How does a small protein hold a surface that mixes greasy side chains, exposed backbone and charges of both signs? This site, on a cyclic diguanosine monophosphate-binding protein from a gammaproteobacterium, presents all three across its strands, loops and helices. The binder is a 78-residue miniprotein.

Target: MPDPANDRRRFHRIATDKPVTVSSNGEQHTGVVLDVSLRGMLFTANDGWLPAPGTAIEARIAIDGDVHGINMSGTVAHVEQDNIGLLCTSIDVDSATTLKRMVELNLGDHALLERDLIELVHD

Starting binder: SFYYYPANYPYDKNGRQFVDKGYEILSEMDKSDEDYQEFKEYIEDFEREAKENGKISADDLWPFLYYLDIYEKVAARQ

Every structure here, and every gain, loss or tie, is a computed estimate and not a measurement. Each trial edits the baseline, the best binder so far.

Problem 1. With tyrosine 9 to phenylalanine and lysine 21 to arginine, would the binder lose grip on the target?

Solution. No, its predicted grip tightens, and this becomes the baseline. On the binder's strand, Phe9 gives up a hydrogen bond to the backbone of target Leu38 but still lies against target Cys88 through Ile91. In the binder's first helix, Arg21 rests on target Val93, which lysine only grazed, and forms a salt bridge with target Asp94. That bridge may help, though the two edits are not tested separately.

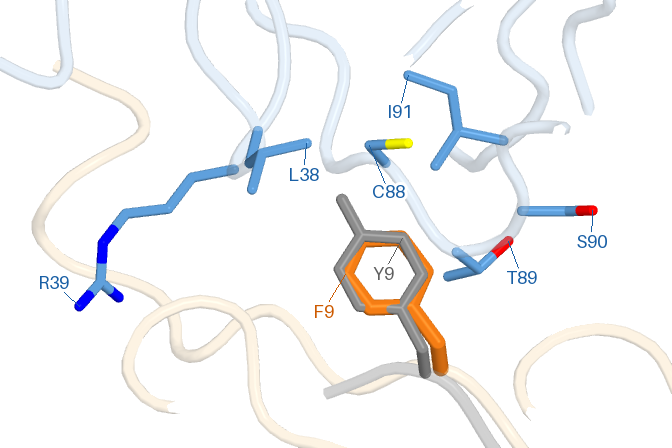
Tyrosine 9 to phenylalanine near target Leu38 and Cys88 through Ile91, with the old side chain gray, the new one orange and the target blue. Here and below, any dashes link polar atoms that lie close in one sampled model; only those that persist from model to model count as bonds in the text.

Problem 2. Are glutamate 38 to leucine and tyrosine 67 to asparagine predicted to strengthen or weaken binding?

Solution. They are predicted to weaken it greatly, so the baseline stays. Binder position 38, in the second helix, has no lasting target contact either way. In the third helix, Asn67 loses the tyrosine's contact with target Pro4. The binder also shifts, breaking its Arg21 salt bridge.

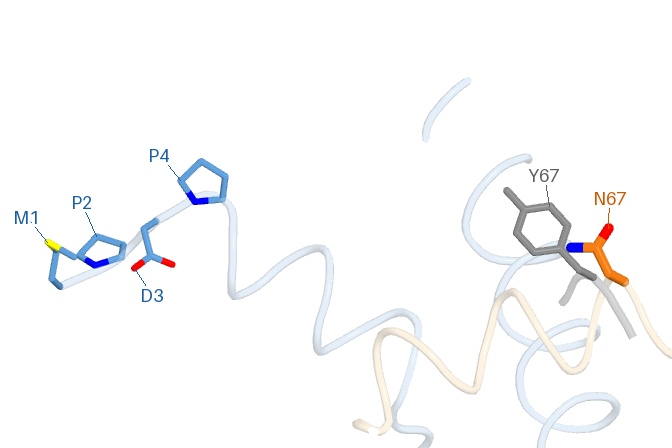
Tyrosine 67 to asparagine beside target Met1 through Pro4.

Problem 3. How would you summarise the effect of glutamine 17 to glycine, glutamate 38 to aspartate and leucine 61 to phenylalanine?

Solution. Sharply reduced predicted binding, with no reliable placement of the binder. The baseline stays. Its Gln17 hydrogen-bonds to the backbone of target Ile91 and Val93, and its Leu61 touches target Leu38. Glycine removes a side chain and tends to destabilise helices, while phenylalanine adds bulk, so several causes are plausible.

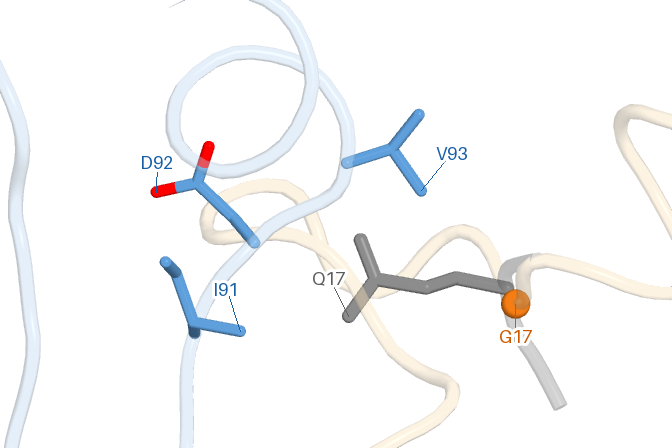
Glutamine 17 to glycine, overlaid on the baseline pose, with target Ile91, Asp92 and Val93.

Problem 4. Weaker or stronger: the binder with asparagine 14 to phenylalanine, glutamine 17 to phenylalanine and tyrosine 67 to asparagine?

Solution. Much weaker in prediction, with no trustworthy pose, so the edits are dropped. The binder's loop residue Asn14 touches target Ser90 and, like Gln17, hydrogen-bonds to target backbone. Two large rings may not fit there, but the edit at 67 clouds the picture.

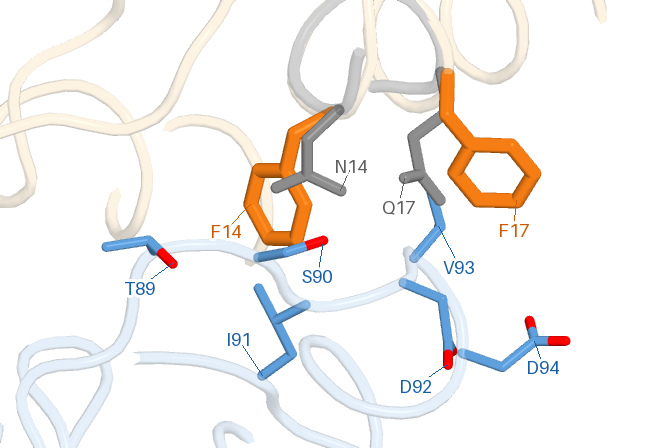
Asparagine 14 and glutamine 17 to phenylalanine, overlaid on the baseline pose, with target Thr89 through Asp94.

Problem 5. Which way does affinity move with serine 1 to glycine and arginine 21 to glutamate?

Solution. Predicted affinity moves downward, and the baseline stays. Binder Ser1 only brushes target His78, so glycine gives up little. Binder Glu21 hardly reaches target Val93 and cannot pair with target Asp94, making the charge reversal the likelier cause.

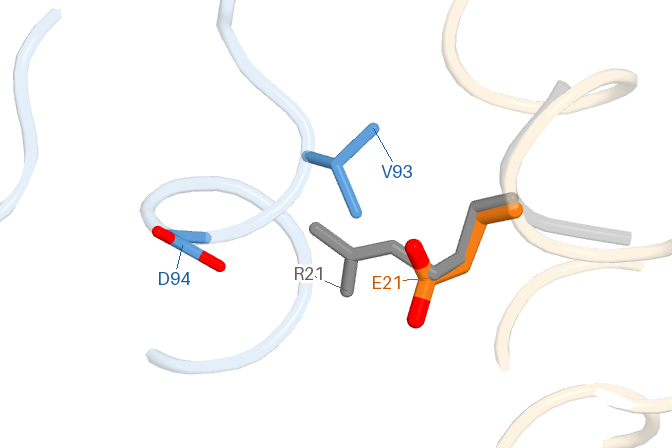
Arginine 21 to glutamate with target Val93 and Asp94.

Problem 6. Would phenylalanine 2 to leucine and tyrosine 4 to asparagine loosen the binder's grip?

Solution. No, the modelled grip tightens, and both edits are kept. In the binder's opening loop, Leu2 retains target Gly40 and Met41 and trades target Arg39, Leu42 and a backbone hydrogen bond to His78 for Gly85 and Leu86. A branched side chain may fit these strands better than a ring. Binder position 4 stays off the interface.

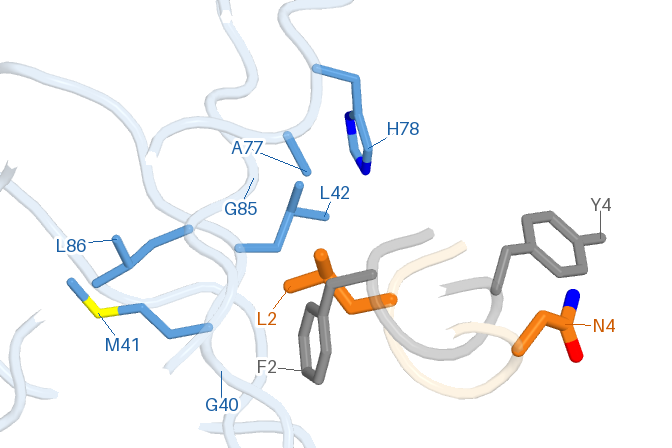
Phenylalanine 2 to leucine and tyrosine 4 to asparagine, with target Gly40, Met41, Leu42, His78, Gly85 and Leu86.

Problem 7. Are proline 63 to isoleucine, tyrosine 66 to histidine and isoleucine 70 to tyrosine predicted to strengthen or weaken binding?

Solution. They are predicted to strengthen it, giving a new baseline. All lie in the binder's third helix. Ile63 meets target Pro4 where proline met target Arg8. His66 leaves target Pro4, keeps Lys100 and hydrogen-bonds to Asp7. Tyr70 keeps target Pro2 and adds Met1, including a hydrogen bond to its backbone. Removing proline may also steady the helix, but no single edit can be credited.

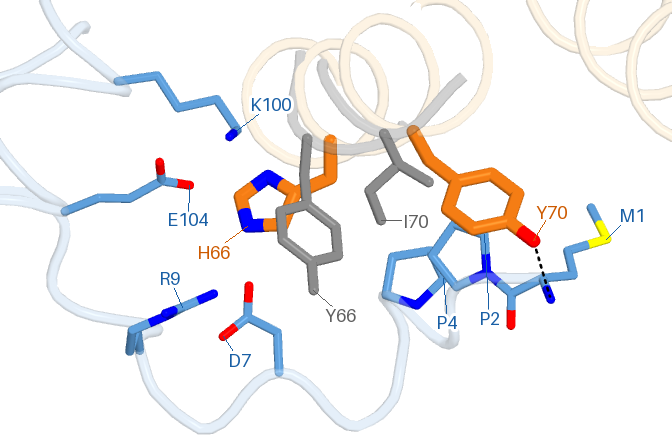
Tyrosine 66 to histidine and isoleucine 70 to tyrosine, with target Met1, Pro2, Pro4, Asp7 and Lys100.

Problem 8. What is the binding consequence of tryptophan 62 to alanine and glutamate 72 to arginine?

Solution. Greatly reduced predicted binding, so the baseline stays. Binder Trp62 spans target His12, Leu38, Lys100 and Val103, whereas alanine just skims Leu38, probably leaving a gap. Binder Arg72 loses glutamate's light contact with target Arg101, and the salt bridge from binder Asp69 to that arginine also goes.

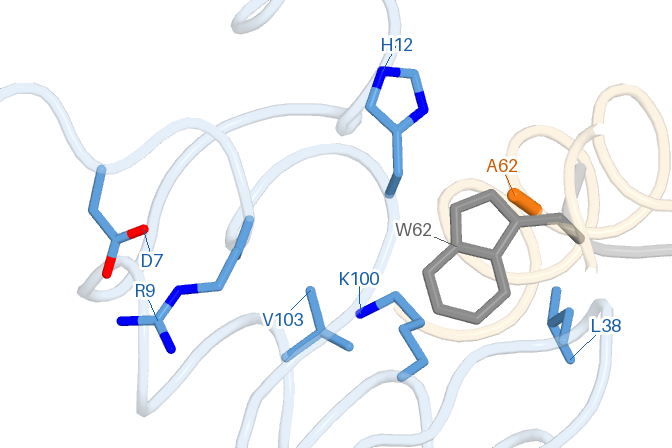
Tryptophan 62 to alanine with target His12, Leu38, Lys100 and Val103.

Problem 9. Weaker or stronger: the binder with alanine 7 to serine and phenylalanine 9 to threonine?

Solution. Far weaker in the model, and neither edit is kept. Binder Ser7 trades contact with target Arg39 for a hydrogen bond to the backbone of target Cys88. Binder Thr9 only grazes target Thr89 through Ile91, and binder Asn14 loses its contacts. One new hydrogen bond apparently cannot replace the ring's broad coverage.

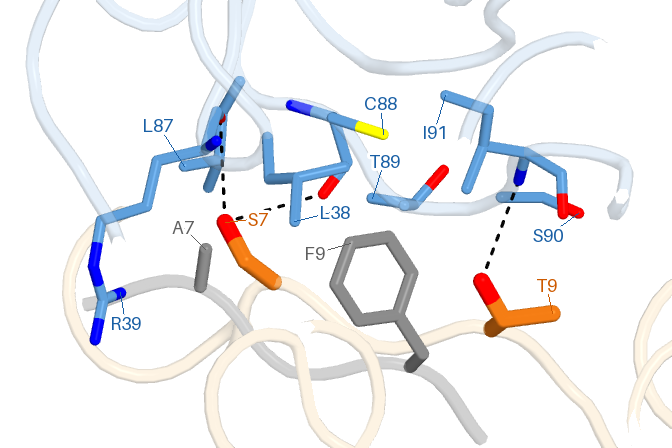
Phenylalanine 9 to threonine and alanine 7 to serine, with target Arg39 and Cys88 through Ile91.

Problem 10. Where does affinity go with serine 1 to histidine and phenylalanine 18 to valine?

Solution. Predicted affinity falls steeply and no dependable pose emerges, so the baseline stays. Binder Ser1 has no lasting contact, while Phe18, in the first helix, covers target Ile91, Asp92, Val93 and Ala96. Valine is probably too short for that job.

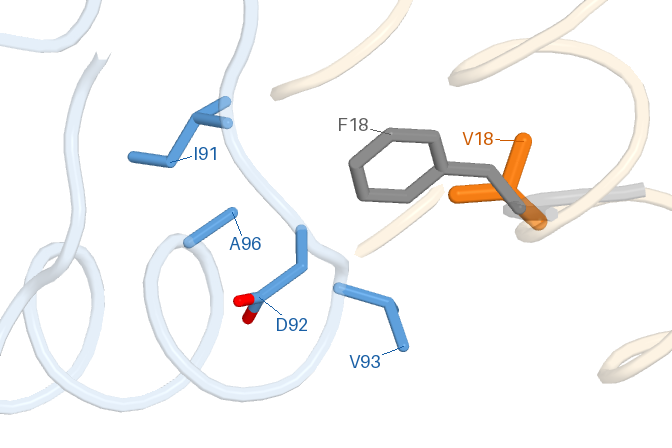
Phenylalanine 18 to valine with target Ile91, Asp92, Val93 and Ala96.

Problem 11. Would the binder lose grip with histidine 66 to glutamine and tyrosine 67 to proline?

Solution. No, its predicted grip stays about the same, and the baseline is retained. Binder Gln66 loses the hydrogen bond to target Asp7 and only brushes Lys100 and Glu104. Binder Pro67 releases target Pro2 and Pro4. These contacts seem dispensable, so losing Pro4 alone is unlikely to explain trial 2.

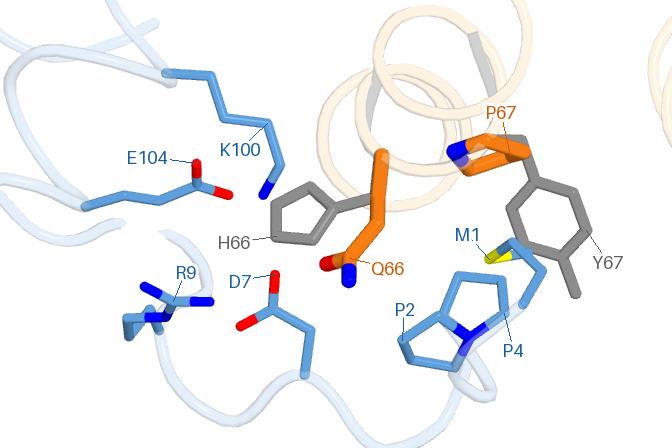
Histidine 66 to glutamine and tyrosine 67 to proline, with target Pro2, Pro4, Asp7, Lys100 and Glu104.

Problem 12. Should asparagine 14 to valine and lysine 73 to arginine strengthen or weaken binding?

Solution. They are predicted to strengthen it, and both enter the baseline. Binder Val14 still touches target Ser90 but loses the hydrogen bond to the backbone of target Ile91. Binder position 73, in the third helix, holds no target residue before or after. The contacts do not explain this gain.

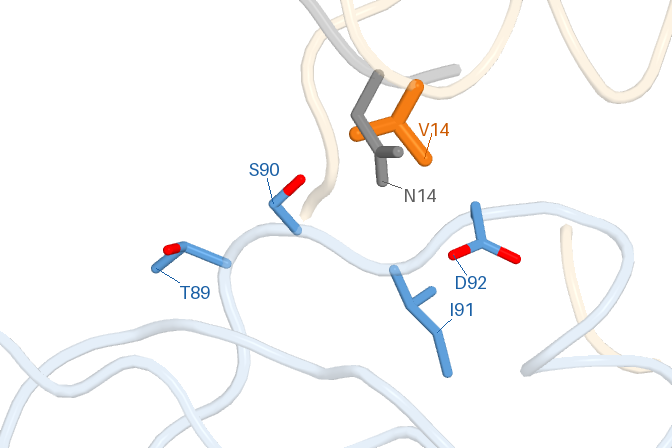
Asparagine 14 to valine with target Thr89 through Asp92.

Problem 13. How would you summarise alanine 7 to isoleucine, phenylalanine 9 to tyrosine and arginine 21 to isoleucine?

Solution. Severely reduced predicted binding, with no convincing pose, so the baseline stays. Binder Ile21 cannot form a salt bridge with target Asp94, and binder Ile7 may crowd target Arg39. The starting binder has tyrosine at 9 and still docks, so that edit alone is an unlikely cause.

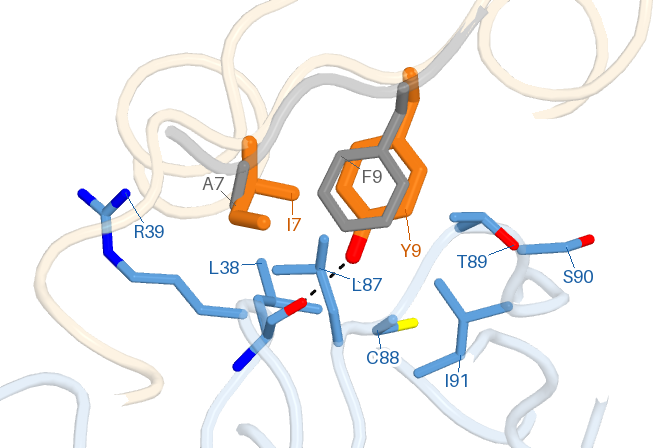
Phenylalanine 9 to tyrosine and alanine 7 to isoleucine, with target Leu38, Arg39 and Leu87 through Ile91.

Problem 14. Weaker or stronger: the binder with leucine 2 to methionine and arginine 21 to aspartate?

Solution. Much weaker in prediction, again without a reliable pose, and the edits are dropped. Binder Leu2 nestles against target Gly40, Met41 and Gly85 through Leu87, where flexible methionine may sit less well. Binder Asp21 replaces the partner of target Asp94 with a like charge, echoing trial 5.

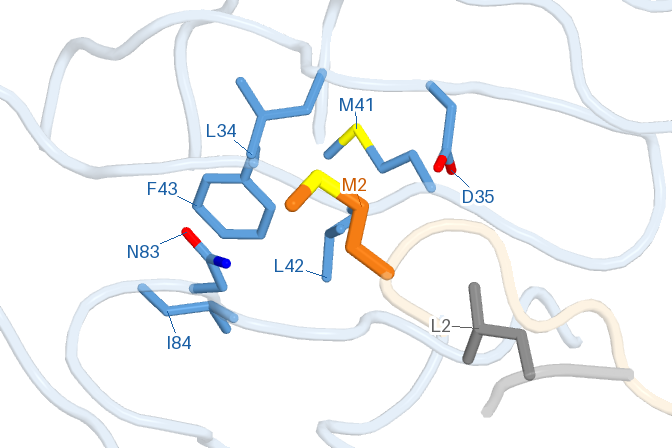
Leucine 2 to methionine, overlaid on the baseline pose, with target Leu34, Asp35, Met41, Leu42 and Phe43.

Problem 15. Which way does affinity move with valine 14 to leucine and isoleucine 63 to valine?

Solution. Sharply downward in the model, so the baseline stays. Binder Leu14 merely skims target Thr89 through Ile91, and the binder's Phe9 and Phe18 lose target Ser90 and Asp92 respectively. Binder Val63 keeps target Arg8, where isoleucine now rests, and adds Asp7. Excess bulk at 14 is the likelier cause, consistent with trial 4.

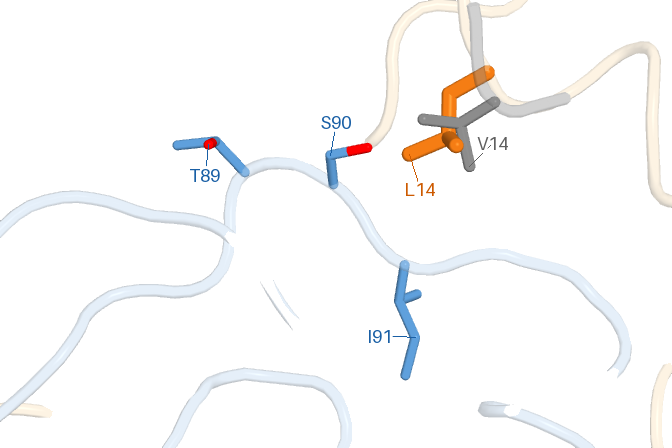
Valine 14 to leucine with target Thr89, Ser90 and Ile91.

Problem 16. Would phenylalanine 9 to leucine and valine 14 to threonine cost the binder grip?

Solution. Yes, its predicted grip loosens, and neither edit is kept. Binder Leu9 retains target Thr89 and Ser90 but misses Cys88 and Ile91. Binder Thr14 moves from target Ser90 to Ile91, and the binder's Arg21 salt bridge is lost. As in trial 9, a smaller side chain seems unable to replace the ring.

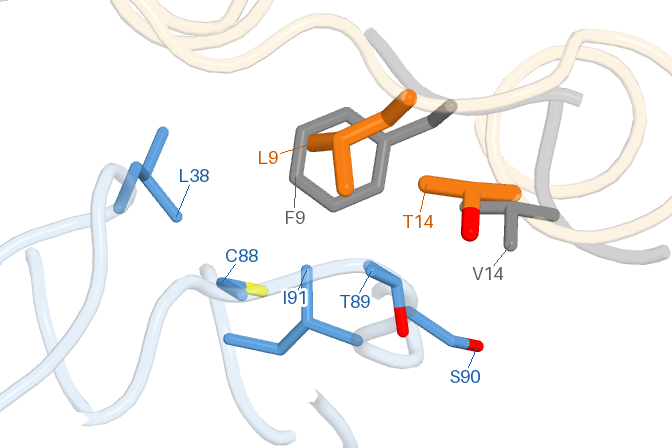
Phenylalanine 9 to leucine and valine 14 to threonine, with target Leu38 and Cys88 through Ile91.

Problem 17. Are glutamine 17 to glutamate and aspartate 59 to glutamate predicted to strengthen or weaken binding?

Solution. Neither; predicted binding stays about the same, as does the baseline. Binder Glu17 keeps the hydrogen bond to the backbone of target Val93 but brings a like charge near target Asp92. In the binder's third helix, Glu59 preserves the salt bridge to target Arg39 and adds contact with target Phe11. The effects may be small or may cancel.

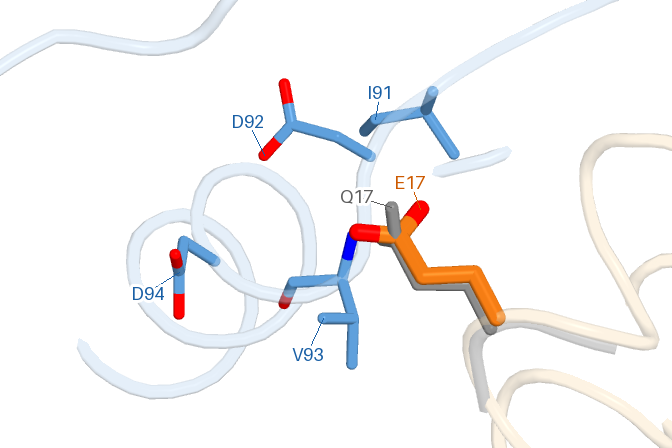
Glutamine 17 to glutamate with target Ile91 through Asp94.

Problem 18. What is the binding consequence of tyrosine 5 to arginine and lysine 13 to glutamine?

Solution. Essentially unaltered predicted binding, so the baseline stays. Both are binder loop positions. Arg5 gives up target Ala77 and Leu87 but keeps its backbone hydrogen bond to target Arg39, which may matter more. Gln13 loses only a glancing contact with target Ser90.

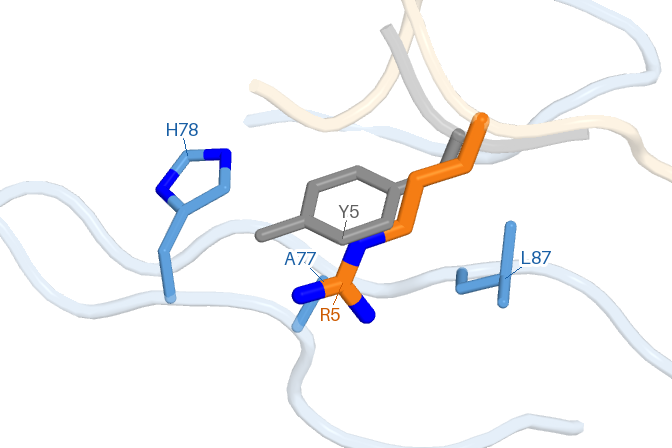
Tyrosine 5 to arginine with target Ala77, His78 and Leu87.

The best design is the baseline from trial 12, carrying the edits of trials 1, 6, 7 and 12. It is predicted to bind far better than the start, with a confidently modelled interface.

Final binder: SLYNYPANFPYDKVGRQFVDRGYEILSEMDKSDEDYQEFKEYIEDFEREAKENGKISADDLWIFLHYLDYYERVAARQ

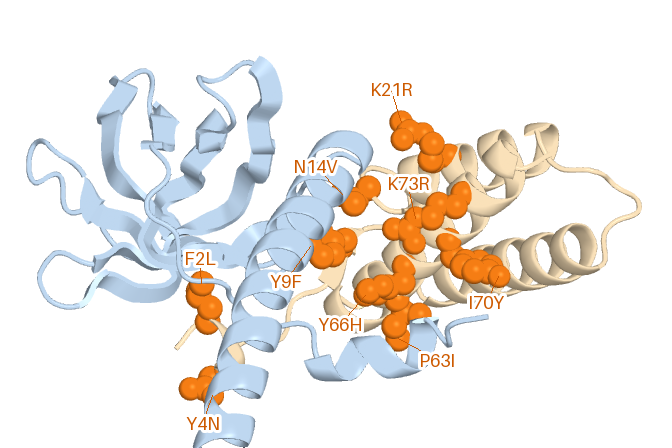
The final complex, with the target pale blue, the binder pale orange and side chains that differ from the start as orange spheres.

So what does this target want? With the caution that every trial combines edits, the predictions favor large aromatic side chains at three binder positions: Phe9 over target Cys88 through Ile91, Phe18 over target Asp92, Val93 and Ala96, and Trp62 against target Leu38, Lys100 and Val103. They favor leucine at binder position 2, compact valine at 14, and arginine at 21 facing target Asp94.

The favored designs also keep glutamine or glutamate at binder position 17, and acids at 59 and 69 for target Arg39 and Arg101. Binder Ile63, His66 and Tyr70 help as a set, while positions 5, 13 and 66 appear more forgiving. The predictions argue against shrinking the three aromatic anchors, adding bulk at 14, or putting an acidic or nonpolar side chain at 21.